Scientist: The target is a pentapeptide repeat-containing protein from Chlorogloea sp. CCALA 695.

Target sequence: MYVDTNHLKETCLLEQEIDSLNSPIHFPRANLASIHLYGAYLVTAKLSAANLSGANLSQAILSCGDLSNANLIGANLSGAYLQKANIQKANLIATNLSNAELESANM

Starting binder: MKKRRKEIFEIFREIVEHNFPENEEIFEAFEEFFDKIEKADSPEEVSSIAKKFIKEVKNSDGHDDIFLFLAFLFARYILIFFKLNK

In silico complex, binder last:
Amino acid sequence: MYVDTNHLKETCLLEQEIDSLNSPIHFPRANLASIHLYGAYLVTAKLSAANLSGANLSQAILSCGDLSNANLIGANLSGAYLQKANIQKANLIATNLSNAELESANM
Amino acid sequence: MKKRRKEIFEIFREIVEHNFPENEEIFEAFEEFFDKIEKADSPEEVSSIAKKFIKEVKNSDGHDDIFLFLAFLFARYILIFFKLNK
Repeated sequence: MYVDTNHLKETCLLEQEIDSLNSPIHFPRANLASIHLYGAYLVTAKLSAANLSGANLSQAILSCGDLSNANLIGANLSGAYLQKANIQKANLIATNLSNAELESANM
Repeated sequence: MKKRRKEIFEIFREIVEHNFPENEEIFEAFEEFFDKIEKADSPEEVSSIAKKFIKEVKNSDGHDDIFLFLAFLFARYILIFFKLNK
């Protein structure tokens, strides 16, 4: 599944639009194991140390996201947009990164 | 404009069904949310509807991280969509 927001895939800008929701999606340490998020718009999402084991994140738009220390064991990130994302110290055992866009990602 | 809203809501429905298969209560909660958003005319109205929905999800018995995460994800995407197409 693909959410087409083409001009947003390659930028980190959430203009100053955070009025009532206040900030990027902020779910550190959340238990999102096996979540189905294929094609989801997750630009600048803060998911540090989240459990994303077995998650389907194929084609997800995670540009400028924070996945540091996340559990991504067995997750599917095929074709995901991870430009400028932080994935330092994430657990990538058995993670599918085929065709992922990793330009400027912090690994 | 309305056509693009319908296409976005179809994507969201597919995500909900994949994460909560056969869960009519959660599906209906998102459907009610989408219906209210479809009728909204401003980012301020969308924001108000989203805040109310998030609060309801947080207050529901047995809410889980995935339900709350998707509520935030859809609300945020909708706000971005309204700003870009307004």

All structures and effects on binding are a model's predictions, presumably reasonable but not measured.

What does F69L do to the binder?

Colleague: F69, in helix 4, lies against target I25, F27, L32, I35, L37, L42 and L47. Predicted affinity is about the same with leucine, so the starting design remains the incumbent. L69 keeps only target F27 and L32, suggesting that the ring's wider reach is dispensable.

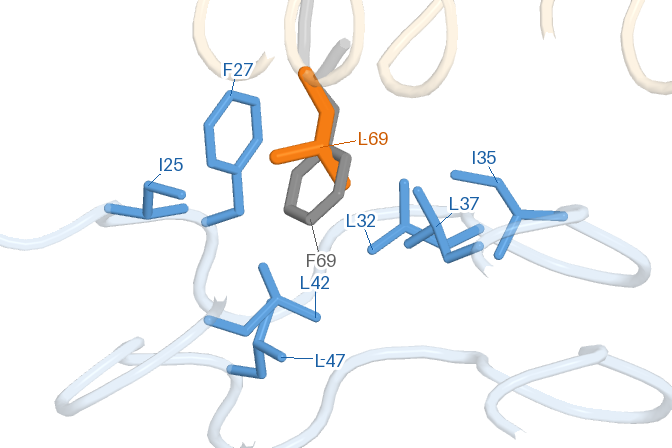
Binder F69L, old side chain in gray and new in orange, with target residues including I25, F27 and L32 in blue. Here and below, any dashes link polar atoms that lie close in one sampled model; the text counts only contacts that most of the models share.

Scientist: And R76S, on the same helix?

Colleague: R76 rests against target P24 and I25 and hydrogen-bonds to T44 and the V43 backbone. Computed binding holds roughly level, and arginine stays. Serine only grazes target I18 and I25; the contacts don't explain why losing those bonds costs so little.

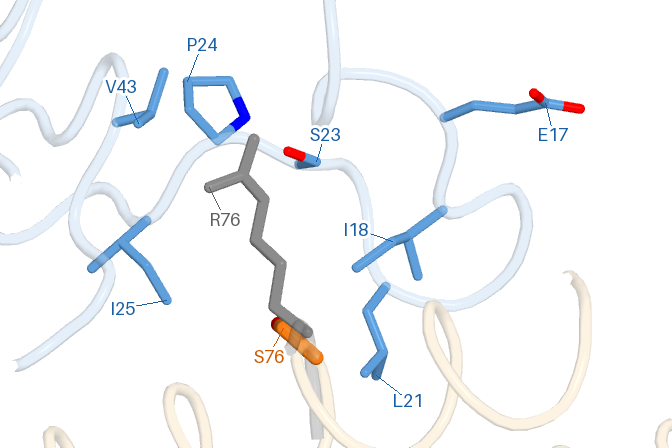
Binder R76S, with target residues including I18, P24, I25 and V43.

Scientist: What about H18K?

Colleague: H18, in helix 1, leans on target H36. The mutation is expected to enhance affinity, making this candidate the incumbent. Lysine touches the same histidine, so its flexibility or positive charge may suit the spot better.

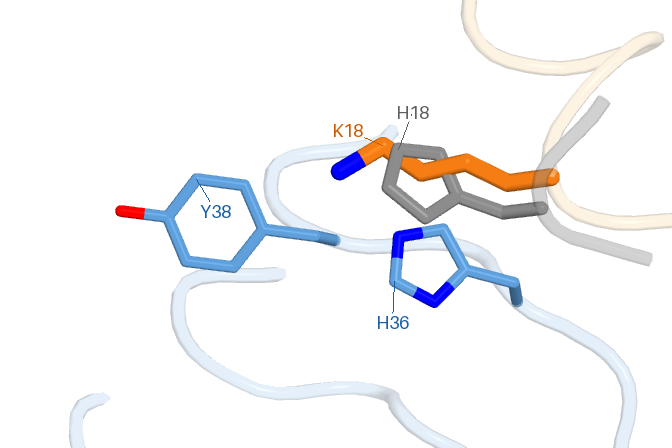
Binder H18K beside target H36 and Y38.

Scientist: How does A50K+K83R fare?

Colleague: A50, in helix 3, brushes target L21, while K83, in helix 4, brushes target N22. Predicted affinity increases, and both mutations carry forward. The binder shifts: K50 hydrogen-bonds to the target's N22 backbone and R76 to its Y41 backbone, while R83 has no lasting partner. Those bonds may help, but neither mutation can be credited alone.

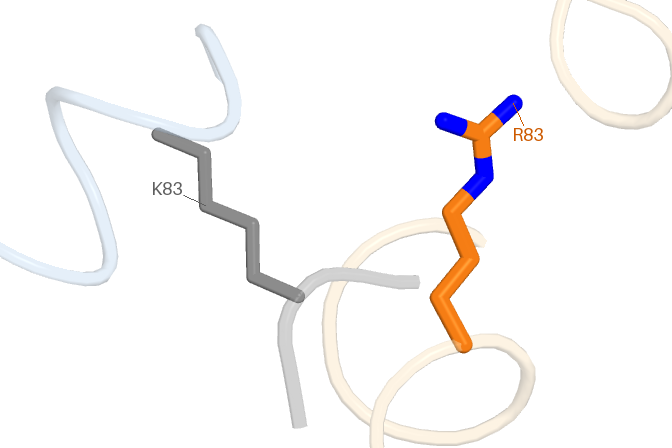
Binder K83R, with the old binder overlaid on the new pose and no target residue near enough to draw.

Scientist: What happens with D61K+F69L+Y77Q?

Colleague: Loop residue D61 has no regular target contact, and F69 covers the hydrophobic patch around target F27. Y77, in helix 4, touches target Y41 and hydrogen-bonds to its backbone. Computed binding goes up, and all three join the incumbent. K61 stays free, L69 keeps target F27 and L32, and Q77 moves to target Y2 and V3. Binder F12 and I15 also reach target Y2. Since F69L alone is neutral in the starting design, the gain may come from the other mutations or the combination.

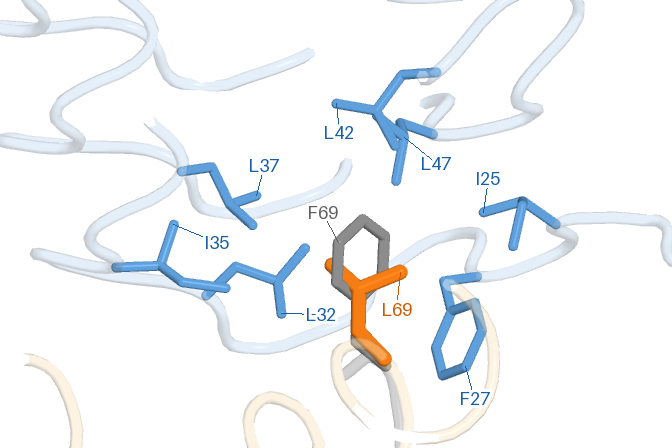
Binder F69L, with target residues including F27, L32, I35 and L42.

Scientist: What does L79I do?

Colleague: L79, in helix 4, sits against target L21. Predicted affinity decreases, so leucine stays. Isoleucine merely skims target N22, and binder F12 and I15 lose target Y2. Branching next to the backbone may fit this helical position poorly.

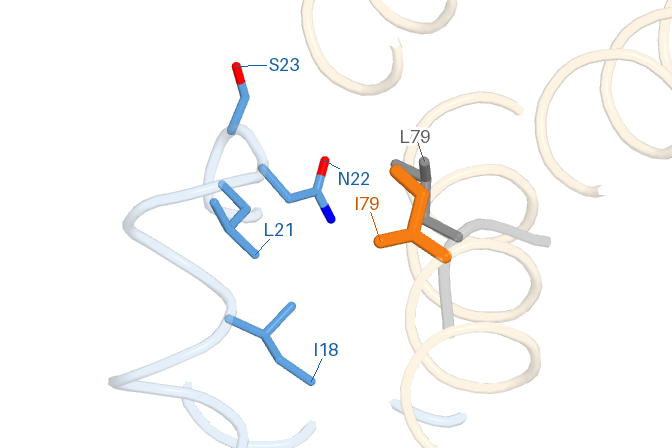
Binder L79I near target I18, L21, N22 and S23.

Scientist: And the pair F9Y+L79I?

Colleague: F9, in helix 1, makes no consistent target contact, while L79 meets target L21. Computed binding goes down sharply, and neither is kept. Neither new residue engages the target, and binder I11, F12 and I15 lose target Y2. The added hydroxyl might disturb helix 1, though F9Y is not seen alone.

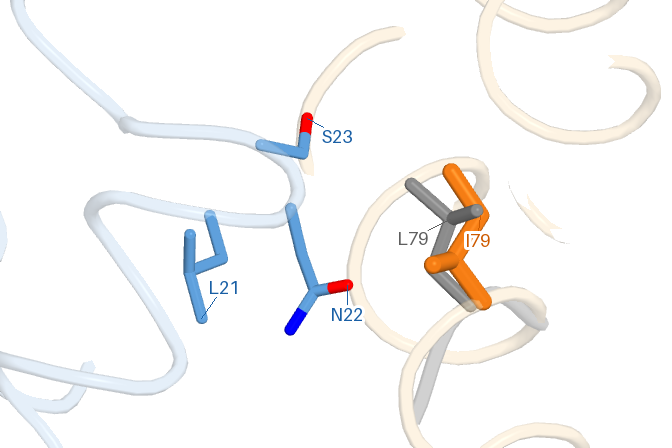
Binder L79I with target L21, N22 and S23.

Scientist: How about I15L?

Colleague: I15, in helix 1, touches target Y2. Leucine is expected to enhance affinity and enters the incumbent. It lightly contacts target H36 and L37, while binder F12 loses target Y2. The contacts offer no clear explanation, though leucine's greater preference for helices could contribute.

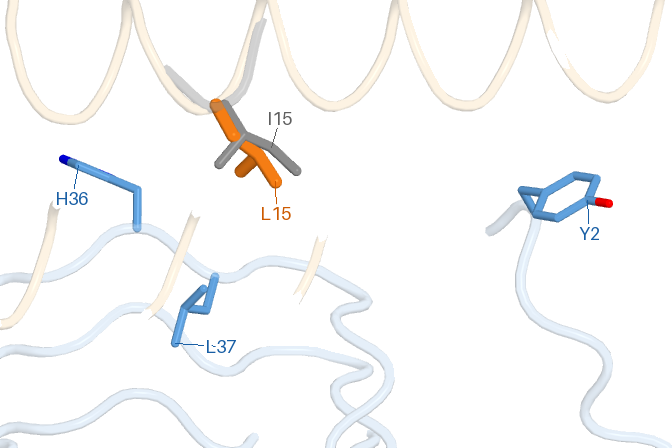
Binder I15L among target Y2, H36 and L37.

Scientist: What comes of E22D+P43L?

Colleague: Neither E22, in a binder loop, nor P43, in helix 3, holds on to the target. Predicted affinity decreases, so the incumbent stands. D22 remains unengaged, and L43 reaches target L21 as binder R83 loses it. The new contact may simply displace an old one, or the shorter aspartate may unsettle its loop.

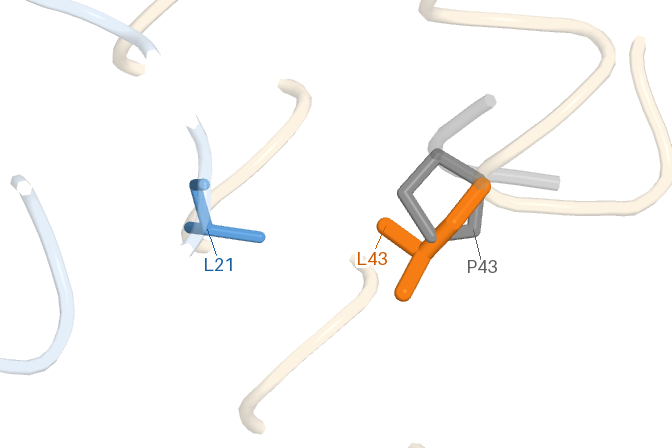
Binder P43L beside target L21.

Scientist: And K52E+L70I?

Colleague: K52, in helix 3, lacks a stable target partner, and L70, in helix 4, just reaches target L37. The pair is expected to reduce affinity and is dropped. Neither replacement contacts the target consistently. The charge reversal or isoleucine's poorer fit in a helix could be responsible.

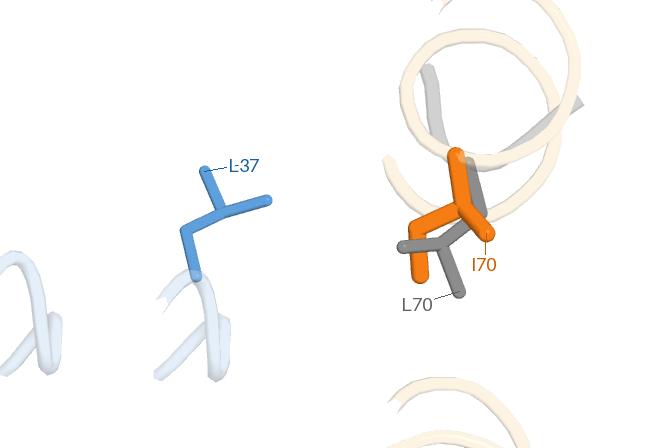
Binder L70I beside target L37.

Scientist: What does L79I do in the present incumbent?

Colleague: Here L79 only brushes target L21, N22 and S23. There is a large decrease in predicted affinity, so leucine is retained. Isoleucine keeps a faint touch on target N22, and binder F72 loses target I25. Leucine's shape may help seat helix 4 even when its own contacts are light.

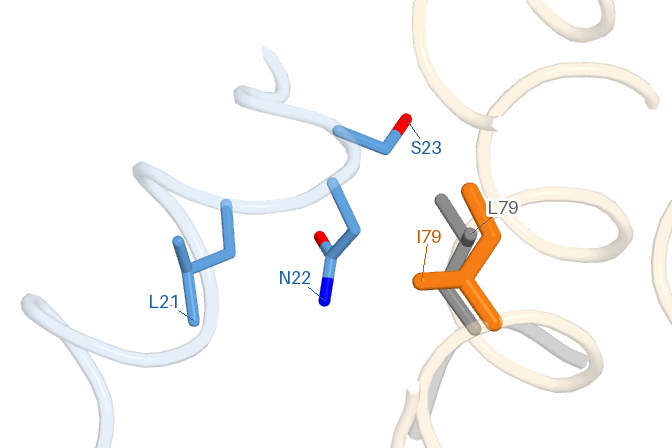
Binder L79I alongside target L21, N22 and S23.

Scientist: What about E7K?

Colleague: E7, in helix 1, grazes target Y2. Computed binding is essentially unchanged, and glutamate stays. Lysine finds no persistent partner, suggesting that charge matters little at this edge.

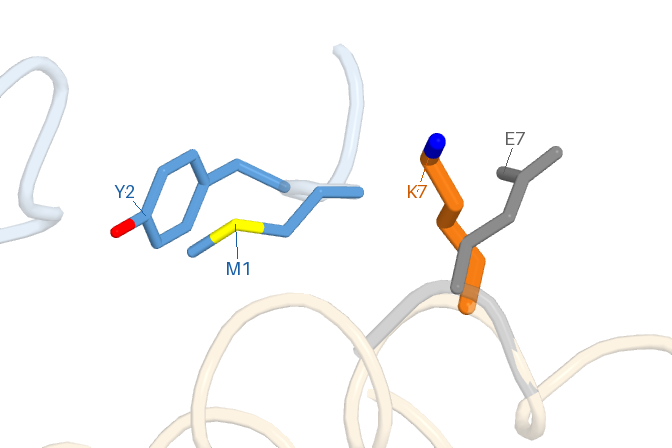
Binder E7K near target M1 and Y2.

Scientist: How does the candidate N59E+S60A do?

Colleague: N59 ends helix 3 and S60 follows in a loop, neither engaging the target. Computed binding goes down, and both mutations are discarded. The replacements also stay off the target, while binder I11 gains target M1 and binder F72 loses target I25. An altered turn leading into helix 4 is a possible cause.

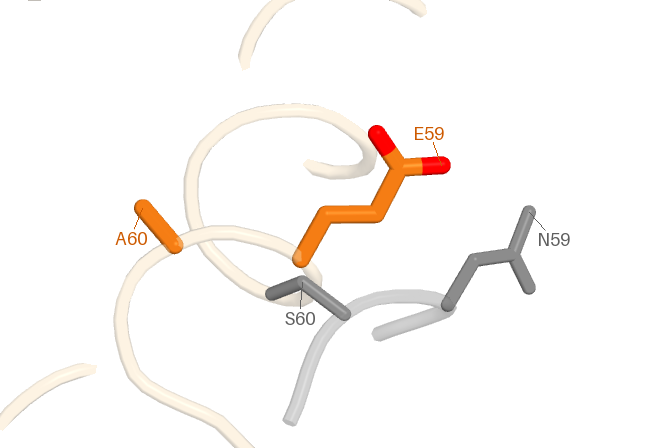
Binder N59E+S60A, with the old binder overlaid on the new pose and no target residue near enough to draw.

Scientist: And R4K+L73F?

Colleague: R4, in helix 1, skims target Y2, while L73, in helix 4, nestles against target I25 and L42. This candidate is expected to reduce affinity greatly and is set aside. K4 has no regular partner, and F73 meets target L37, A40 and Y41 instead. Binder F72 loses target I25, and binder R76 loses its hydrogen bond to the target's S23 backbone. The ring may be too bulky, though this pair cannot separate the effects.

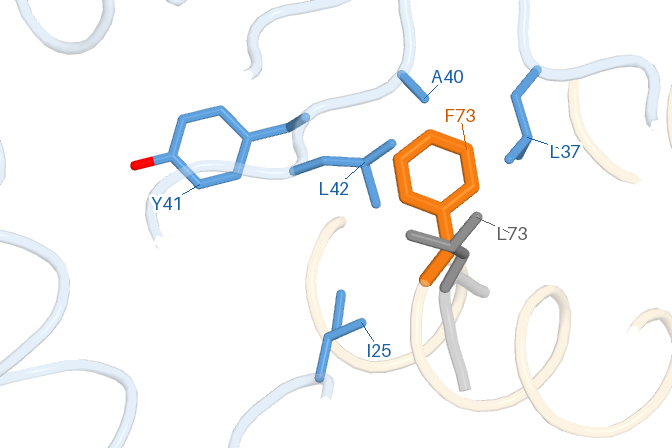
Binder L73F among target I25, L37, A40, Y41 and L42.

Scientist: What happens with L84F?

Colleague: L84, near the end of helix 4, lightly touches target D4. Predicted affinity hardly moves, leaving the incumbent in place. Phenylalanine grazes target E17, and binder R83 gains a hydrogen bond to target S20. The position is probably too peripheral for extra bulk to matter.

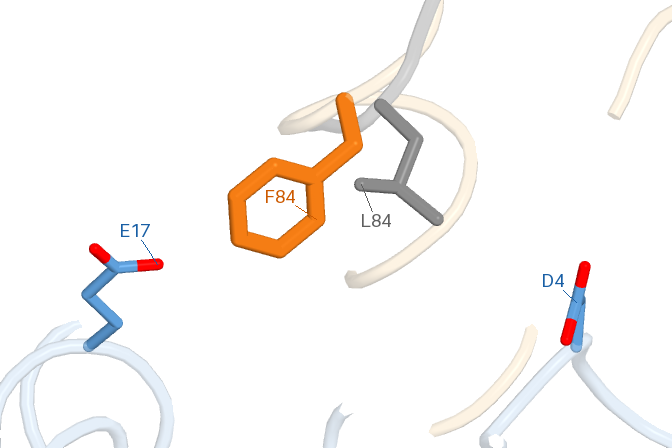
Binder L84F with target D4 and E17.

Scientist: What about L73F by itself?

Colleague: L73 again starts against target I25 and L42. Computed binding goes down steeply, so leucine stays. F73 touches target A40, Y41 and L42 but leaves I25. Binder F72 again loses target I25, and binder R76 loses target S23, although it gains a salt bridge to target E15. L73F alone is thus enough for a large predicted loss, probably because the ring pushes its neighbors out of position.

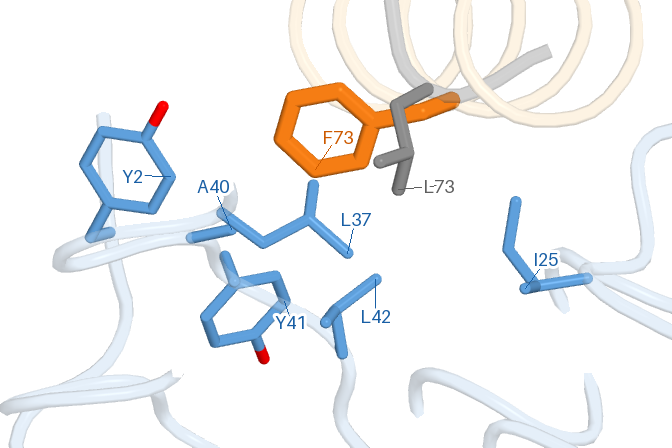
Binder L73F, with target residues including I25, A40, Y41 and L42.

Scientist: Which design is best overall?

Colleague: The incumbent carrying I15L+H18K+A50K+D61K+F69L+Y77Q+K83R, whose predicted affinity is far above the starting design's and whose interface is modelled with confidence.

Final binder: MKKRRKEIFEIFRELVEKNFPENEEIFEAFEEFFDKIEKADSPEEVSSIKKKFIKEVKNSKGHDDIFLLLAFLFARQILIFFRLNK

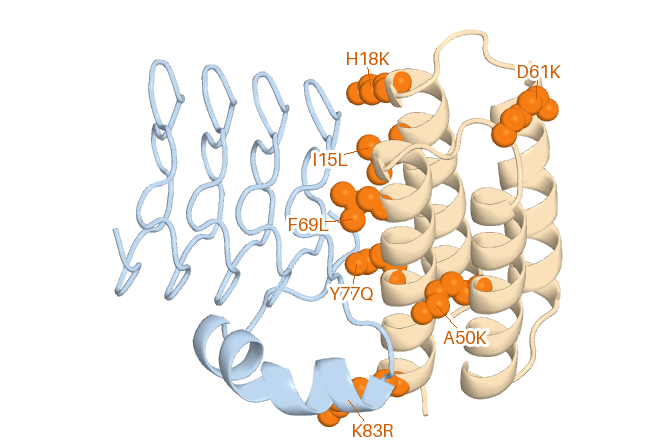
The final complex, with the target pale blue, the binder pale orange and side chains that differ from the start as orange spheres.

Scientist: So what does this target want from a binder?

Colleague: The predictions favor a hydrophobic face on helix 4, with binder I66, L68, L69, F72 and L73 covering target I25, F27, L32, I35 and L42. Farther along, binder I80 meets target Y41 and binder R83 meets target L21. From helix 1, I8 and I11 cover target Y2, and K18 lies against target H36.

The target's loops also offer backbone groups to polar side chains. Binder N19 bonds to target H36, binder D65 to target N31, and binder R76 to target S23, Y41 and V43, although serine does about as well as that arginine in the starting design.

Within the binder, the predictions favor leucine at 15 and lysine at 18, and accept leucine or phenylalanine at 69. A50K+K83R and D61K+F69L+Y77Q are supported only as groups. The predictions argue most clearly against phenylalanine at 73 and isoleucine at 79, preferring leucine at both. They also advise care away from the interface, where N59E+S60A lowers computed binding without engaging the target.